# Shaping a minibinder against tRNA (5-methoxyuridine) 34 synthase

The target is tRNA (5-methoxyuridine) 34 synthase, a tRNA-modifying enzyme from Gammaproteobacteria. The sequence used here may be a single domain of it.

Target sequence: MNNSPALKAFDTVFSMGVLYHRRSPLEHLWQLKDQLVNEGELVLETLVVDGDENTVLVPGDRYAQMRNVYFIPSAPALKKWLEKCGFIDVRIADVCVTTTKSSAVPNGWFTESLADFLDPNDRSKTVEGYPAPQRAVLIARKP

The site centres on a target strand running from Thr12 to Met16. It offers backbone groups for hydrogen bonding and the hydrophobic side chains of Val13, Phe14 and Met16, with loops and helices close by.

The binder has 73 residues and starts as: MKKYIVYFAPIDENKNPLAPIEVELEVDASVKEFNKDDEILKKLEKIIKSYLSLQYGPEKAEKVYNIILKAIR

Predicted starting complex, target first:
Amino acid sequence: MNNSPALKAFDTVFSMGVLYHRRSPLEHLWQLKDQLVNEGELVLETLVVDGDENTVLVPGDRYAQMRNVYFIPSAPALKKWLEKCGFIDVRIADVCVTTTKSSAVPNGWFTESLADFLDPNDRSKTVEGYPAPQRAVLIARKP
Amino acid sequence: MKKYIVYFAPIDENKNPLAPIEVELEVDASVKEFNKDDEILKKLEKIIKSYLSLQYGPEKAEKVYNIILKAIR
């Protein structure tokens, strides 16, 4: 366990925008679980792509112009990752599709920077040609 | 009292990931109440913004913070 300081245990751990920058995403999930008390909850906010439980995108140099993006699962695949790490009661609490009408999403959403990330001729794709990101919130419990 | 920790990896305007931030909170709230309690979320926003302002200056912190936390809402 690379970063497991002296027994700090939290009732809730939030991980926001971290997972897809990790070269070892399952290790990140494992480390998050180690931070929880028994019966504690993880709130995981991350990018996902549309797909089935077997879908994981592996981008090249850039994804939506971001560097250091390694793995972007579908929400069902991410649920399986969490279960493989020993989380239970895994649920998808929210999914925000970035390609739809941004005016239907709360003001202050990333509308001005989002256009720089998506193909202007096909908003279902990033400028690099990958499936457009969705932002998901999953909640999971440590038994 | 509940002990929360938040891991947050901001992205700057040039799409480079910045150093992750850890924020610890003690609140008398469940996860369900935390997500719906605007006061707790506003407290979290202030802490993150203050940290980013010290690290990168207030103009950059505002742009980076708004991009990421707005996506949660």

Its first strand pairs with that target strand, and the loop that follows reaches the target's His21 and Met66. All structures here are computed, and every effect on binding is judged from those models rather than measured.

## The first strand and its surroundings

Ile11Phe is a probable impairment to predicted binding. In the starting design, the binder's loop residue Ile11 rests against the target's Met66. With phenylalanine there, the binder cannot be placed reliably on the target. The larger ring may be hard to accommodate in this particular pose, but there are no trustworthy new contacts to check.

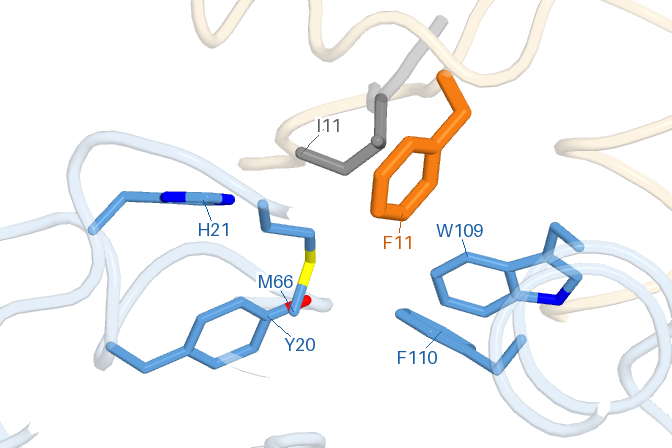
Ile11Phe, with the old side chain in gray, the new one in orange, and target residues Tyr20, His21, Met66, Trp109 and Phe110 in blue. Dashes in these pictures mark polar contacts in a single prediction; the discussion ignores those that don't recur across predictions.

As a variant of the starting design, Asn66Ile is predicted to be an equally effective binder. Asn66, in the binder's second helix, has no consistent partner, and isoleucine only grazes the target's Trp109 and Phe110. The pose shifts, bringing binder Lys15 and Tyr65 to target Glu112 and binder Ile67 to target Arg135. These additions bring no net benefit, and the change is not kept.

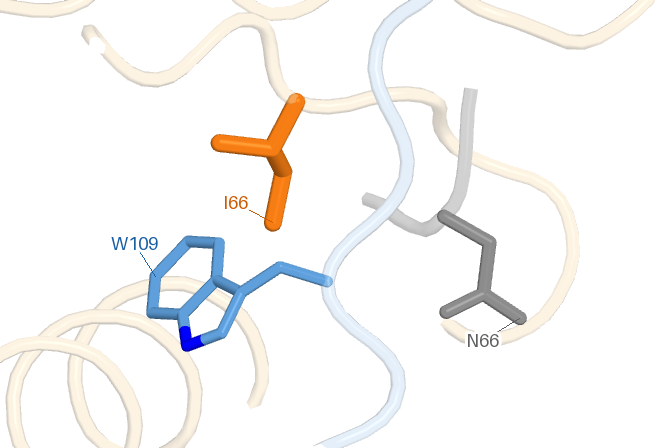
Asn66Ile near target Trp109, with the old binder laid onto the new pose.

Relative to the starting design, Tyr7Leu makes the modelled interaction neither stronger nor weaker. Leucine keeps this strand position's backbone hydrogen bonds to target Phe14 and Met16, but gives up tyrosine's packing against target Val13 and Leu32. The binder also moves, and its Lys15 leaves target Met66. The aromatic ring seems dispensable, though leucine offers no advantage and is not adopted.

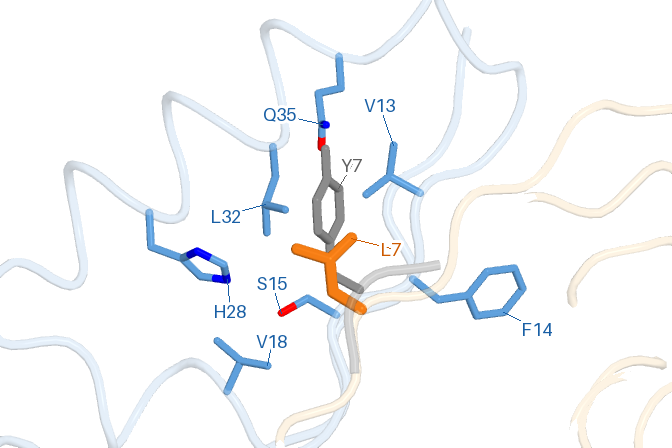
Tyr7Leu among target residues including Val13, Phe14, Leu32 and Gln35.

For Ala9Glu, the prediction is a probable impairment. Binder Ala9 makes a backbone hydrogen bond with target Met16 and sets its methyl group against target Val18. The mutant has no dependable bound arrangement. A plausible reading is that a long, charged side chain fits poorly in this close, hydrophobic spot.

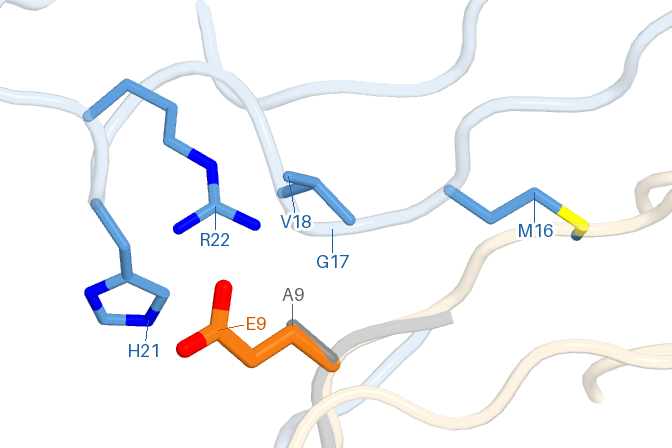
Ala9Glu beside target Met16, Gly17, Val18, His21 and Arg22.

## The helices

As a variant of the starting design, Phe34Arg is predicted to be a stronger binder. Phe34, in the binder's first helix, lies against target Phe14, whereas arginine makes no lasting contact. The pose shifts: binder Tyr7 gains packing and a hydrogen bond with target Gln35, and binder Lys15 forms a salt bridge with target Glu112. Meanwhile binder Tyr4 leaves target Phe14, and binder Ala9 lets go of target Met16 and Val18.

The benefit therefore seems indirect, perhaps coming from how the whole binder settles. Phe34Arg is carried forward in the best design so far.

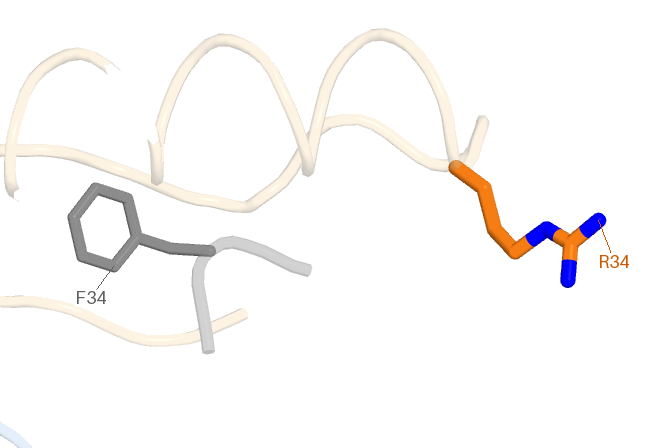
Phe34Arg, with the old binder laid onto the new pose and no target residue close enough to draw.

Relative to the best design so far, Leu54Asn leaves the predicted interaction about as strong. In the current pose, Leu54 of the first helix touches target Val105 and Trp109. The polar asparagine loses this packing, while binder Ala9 recovers its contacts with target Met16 and Val18. The effects may offset each other, or the packing may matter little. Leucine stays.

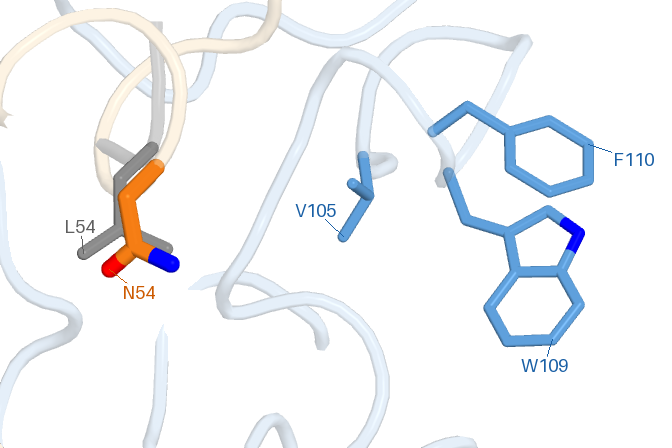
Leu54Asn with target Val105, Trp109 and Phe110.

Leu54Ile is a probable wash in the models. Isoleucine still meets target Trp109 but not Val105. Binder Ala9 regains target Val18 and binder Glu24 pairs with target Lys8, while binder Leu44 leaves target Phe14. Since both a polar and a hydrophobic replacement are tolerated, position 54 appears permissive. This change is also set aside.

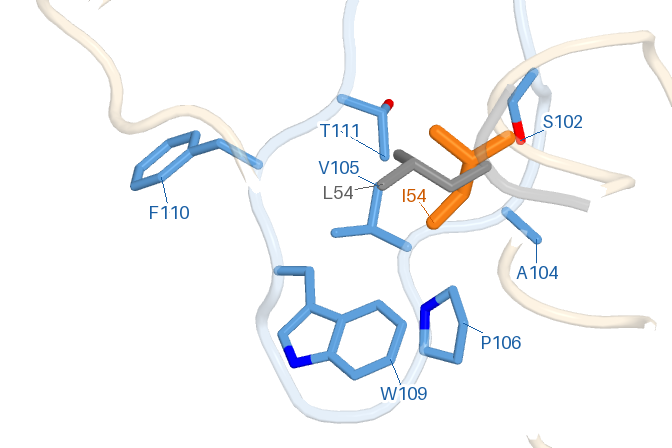
Leu54Ile facing target residues including Val105, Pro106, Trp109 and Phe110.

As a variant of the best design so far, Ser50Trp is expected to bind equally well. Neither side chain at this first-helix position engages the target consistently, and the salt bridge from binder Lys15 to target Glu112 is lost. A large hydrophobic surface presumably adds little without a partner to cover, and serine stays.

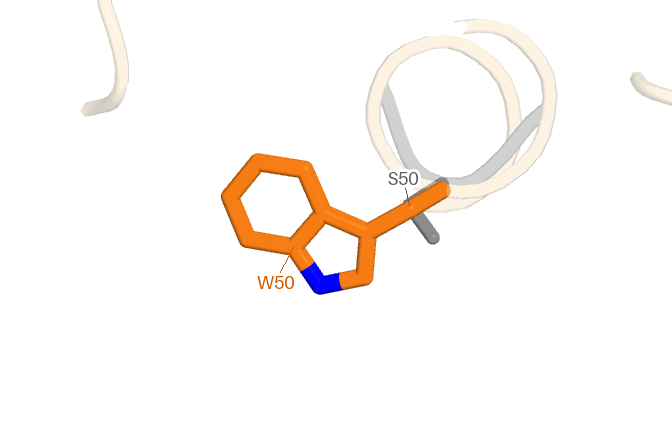
Ser50Trp, with no target residue near enough to be shown.

Relative to the best design so far, Ile68Val makes the computed interaction weaker. Ile68, in the binder's second helix, sits on Val43 and Val137 of the target's sheet. Valine, shorter by a carbon, touches target Phe14 and Val43 but no longer Val137. Binder Ala71 loses its backbone hydrogen bond to target Arg91, and binder Lys15 its salt bridge.

Renewed contacts at binder Ala9 and Glu24 do not compensate. Isoleucine's extra reach may help seat this helix.

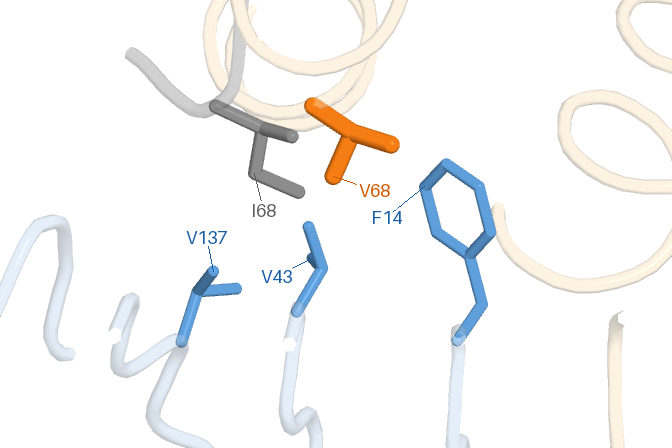
Ile68Val against target Phe14, Val43 and Val137.

Ile72Glu is a probable impairment to modelled binding. Binder Ile72, just beyond the second helix, leans on target Ile139, and glutamate finds no stable partner. The bond from binder Ala71 to target Arg91 again disappears, although binder Ala9 and Glu24 gain contacts. A hydrophobic side chain here likely helps hold the end of the chain against the sheet.

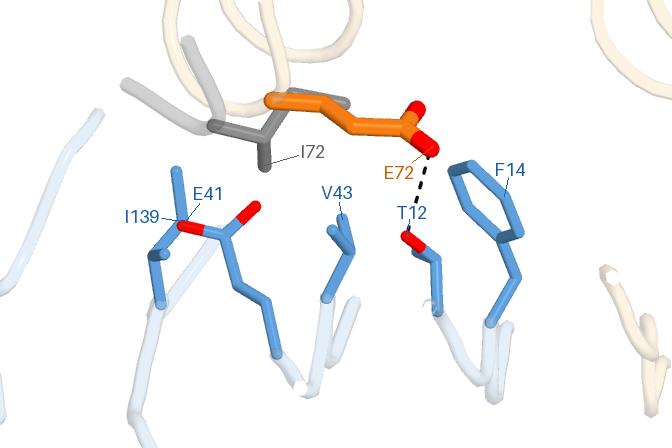
Ile72Glu with target Thr12, Phe14, Glu41, Val43 and Ile139.

As a variant of the best design so far, Ile48Asn is predicted to be a far weaker binder. From the first helix, Ile48 covers target Phe14 and Met16, the same residues whose backbone pairs with the binder's strand. The mutant yields no reliable complex. Burying an amide without hydrogen-bond partners is costly, which may explain why asparagine fares so poorly on this oily patch.

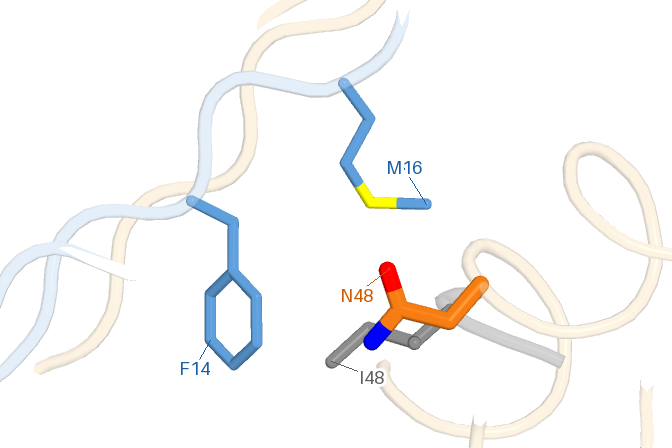
Ile48Asn beside target Phe14 and Met16.

## The paired strand

Relative to the best design so far, Tyr7Ile makes the predicted interaction far stronger. Isoleucine retains the backbone hydrogen bonds to target Phe14 and Met16, but loses tyrosine's packing with target Val13, Leu32 and Gln35 and its hydrogen bond to Gln35. Binder Lys15 also parts from target Glu112, and binder Leu44 from target Phe14.

The contacts do not explain the gain. One possibility is that isoleucine, branched at its beta carbon, favors the extended shape needed for strand pairing. Leucine lacks that branch and gave no gain, although it was tried before Phe34Arg, so the comparison is imperfect. Tyr7Ile joins Phe34Arg in the best design so far.

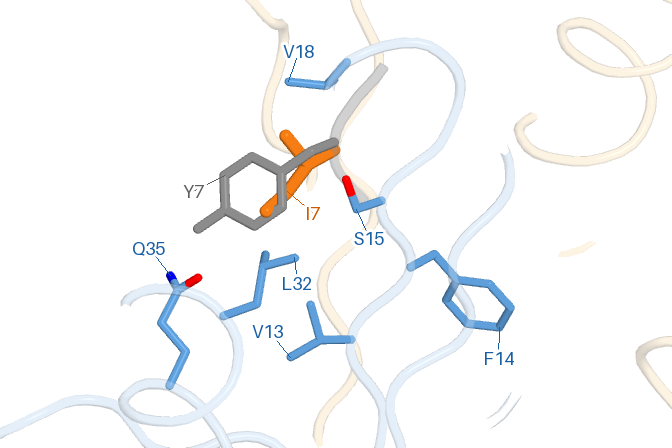
Tyr7Ile among target Val13, Phe14, Ser15, Val18, Leu32 and Gln35.

For Tyr4His, the prediction is a probable impairment, and a large one. Binder Tyr4 lies against target Thr12, and histidine keeps that contact while adding a hydrogen bond to it. Elsewhere, binder Leu44 regains target Phe14 and binder Leu54 loses target Phe110. These small differences hardly account for the result. Tyrosine may support the strand or the binder's own fold better.

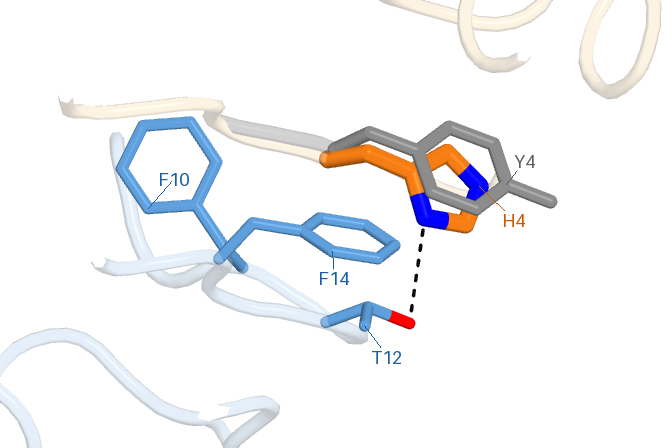
Tyr4His next to target Phe10, Thr12 and Phe14.

## The loop after the first strand

As a variant of the best design so far, Pro17Leu is modelled as an equally effective binder. Leucine touches target His21 and Asn68 just as proline does. Binder Lys15 regains its salt bridge to target Glu112 and binder Leu44 returns to target Phe14, without a net benefit. Proline stays, though its rigid ring seems unnecessary.

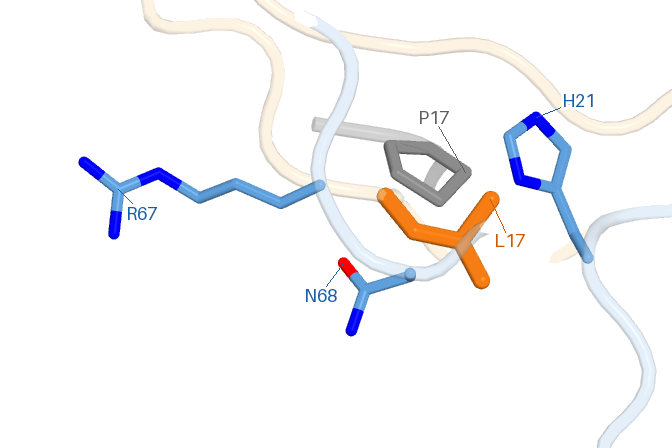
Pro17Leu with target His21, Arg67 and Asn68.

Relative to the best design so far, Ile11Phe makes the predicted interaction neither stronger nor weaker. The ring keeps the contact with target Met66 and adds His21. Binder Lys15 loses a backbone hydrogen bond with target Arg67, and binder Leu54 leaves target Phe110. The change is not kept.

The same substitution harmed the starting design. With Phe34Arg and Tyr7Ile present, the binder may be seated well enough to absorb it, a reminder that an outcome depends on the sequence around the change.

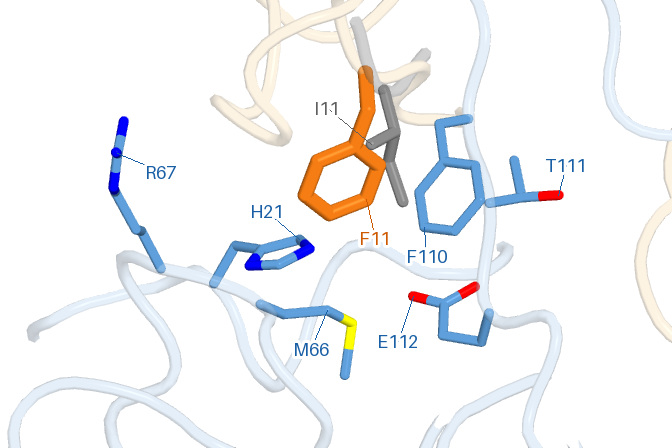
Ile11Phe near target residues including His21, Met66, Arg67 and Phe110.

Pro17Met is a probable wash for computed binding. Methionine holds on to target His21 but not Asn68, and is not adopted. Together with the leucine mutant, this suggests that position 17 accepts nonpolar side chains of quite different shapes.

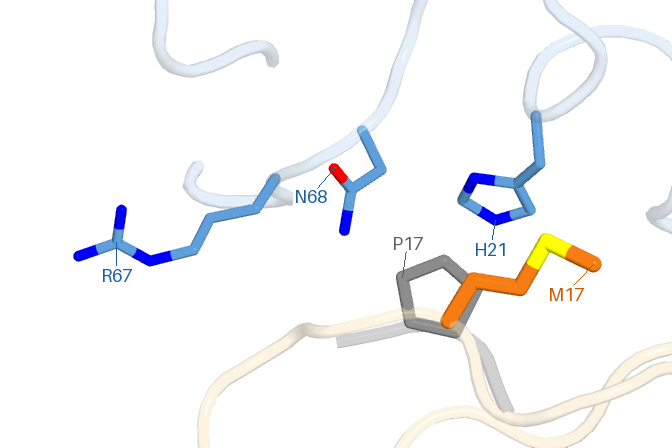
Pro17Met beside target His21, Arg67 and Asn68.

As a variant of the best design so far, Asn16Asp is expected to bind about equally well. Binder Asn16 only brushes target Arg67 and Asn68. Aspartate forms a salt bridge with that arginine, and binder Pro20 meets target Val18. A charge pair may do little more than repay the cost of displacing water, which could be the case here. Asparagine stays.

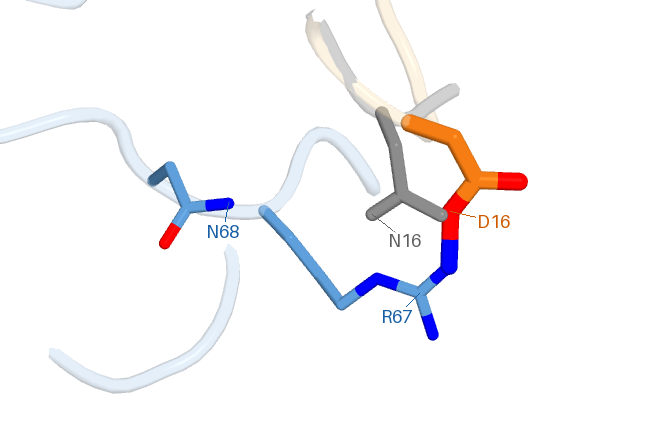
Asn16Asp facing target Arg67 and Asn68.

## The first helix and the target's sheet

Relative to the best design so far, Tyr51Met makes the modelled interaction weaker. Binder Tyr51 fits against target Met16 and Glu45, and hydrogen bonds to the target's Glu45, Arg135 and Gly17 backbone. Methionine retains only the Met16 packing. Binder Leu52 also reaches Met16, but binder Leu54 and Lys60 lose target Phe110 and Cys96, respectively. This partly polar spot seems to suit tyrosine's combination of ring and hydroxyl, which methionine cannot reproduce.

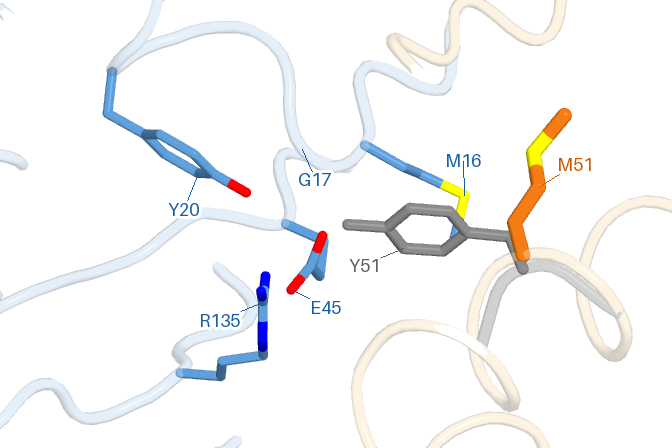
Tyr51Met among target Met16, Gly17, Tyr20, Glu45 and Arg135.

## The whole interface

The best design overall is Tyr7Ile/Phe34Arg. Its interface is modelled with confidence, and it is predicted to bind far better than the starting design.

Final sequence: MKKYIVIFAPIDENKNPLAPIEVELEVDASVKERNKDDEILKKLEKIIKSYLSLQYGPEKAEKVYNIILKAIR

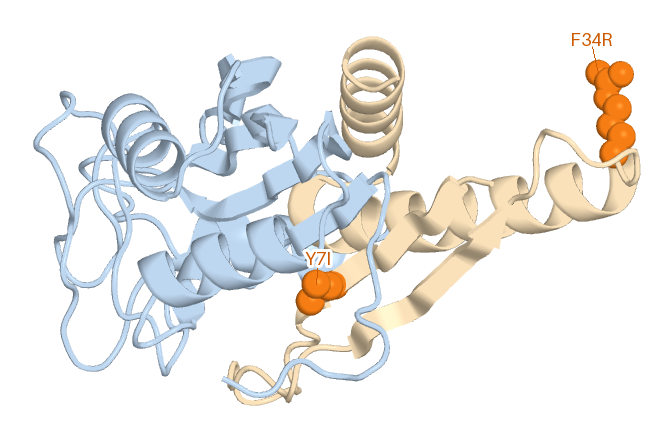
The final complex, with the target in pale blue, the binder in pale orange, and the side chains changed by Tyr7Ile/Phe34Arg as orange spheres.

The predictions favor a binder whose strand, through positions 3, 5 and 7, pairs with the target's backbone from Asp11 to Met16. On that strand they prefer isoleucine at 7 and tyrosine over histidine at 4, and, at least in the starting design, small alanine over glutamate at 9. Arginine is preferred to phenylalanine at binder position 34, apparently through its effect on the pose.

Alongside the strand, the models favor hydrophobic cover for the target's sheet: binder Ile48 on target Phe14 and Met16, binder Ile68 on target Val43 and Val137, and a nonpolar residue at binder position 72. Where the target turns polar, at Glu45 and Arg135, binder Tyr51 supplies both packing and hydrogen bonds. Binder Gln55 and Tyr56 join it there, though no mutant tests them.

Binder positions 16, 17, 50, 54 and 66 tolerate the replacements tried without a predicted gain, and position 11 depends on its background. The predictions argue against putting polar or charged groups at 48 and 72, shortening the side chain at 68, or removing the hydrogen bonding at 51. They also caution against judging a change by its new contacts alone, since an added hydrogen bond or salt bridge need not strengthen modelled binding.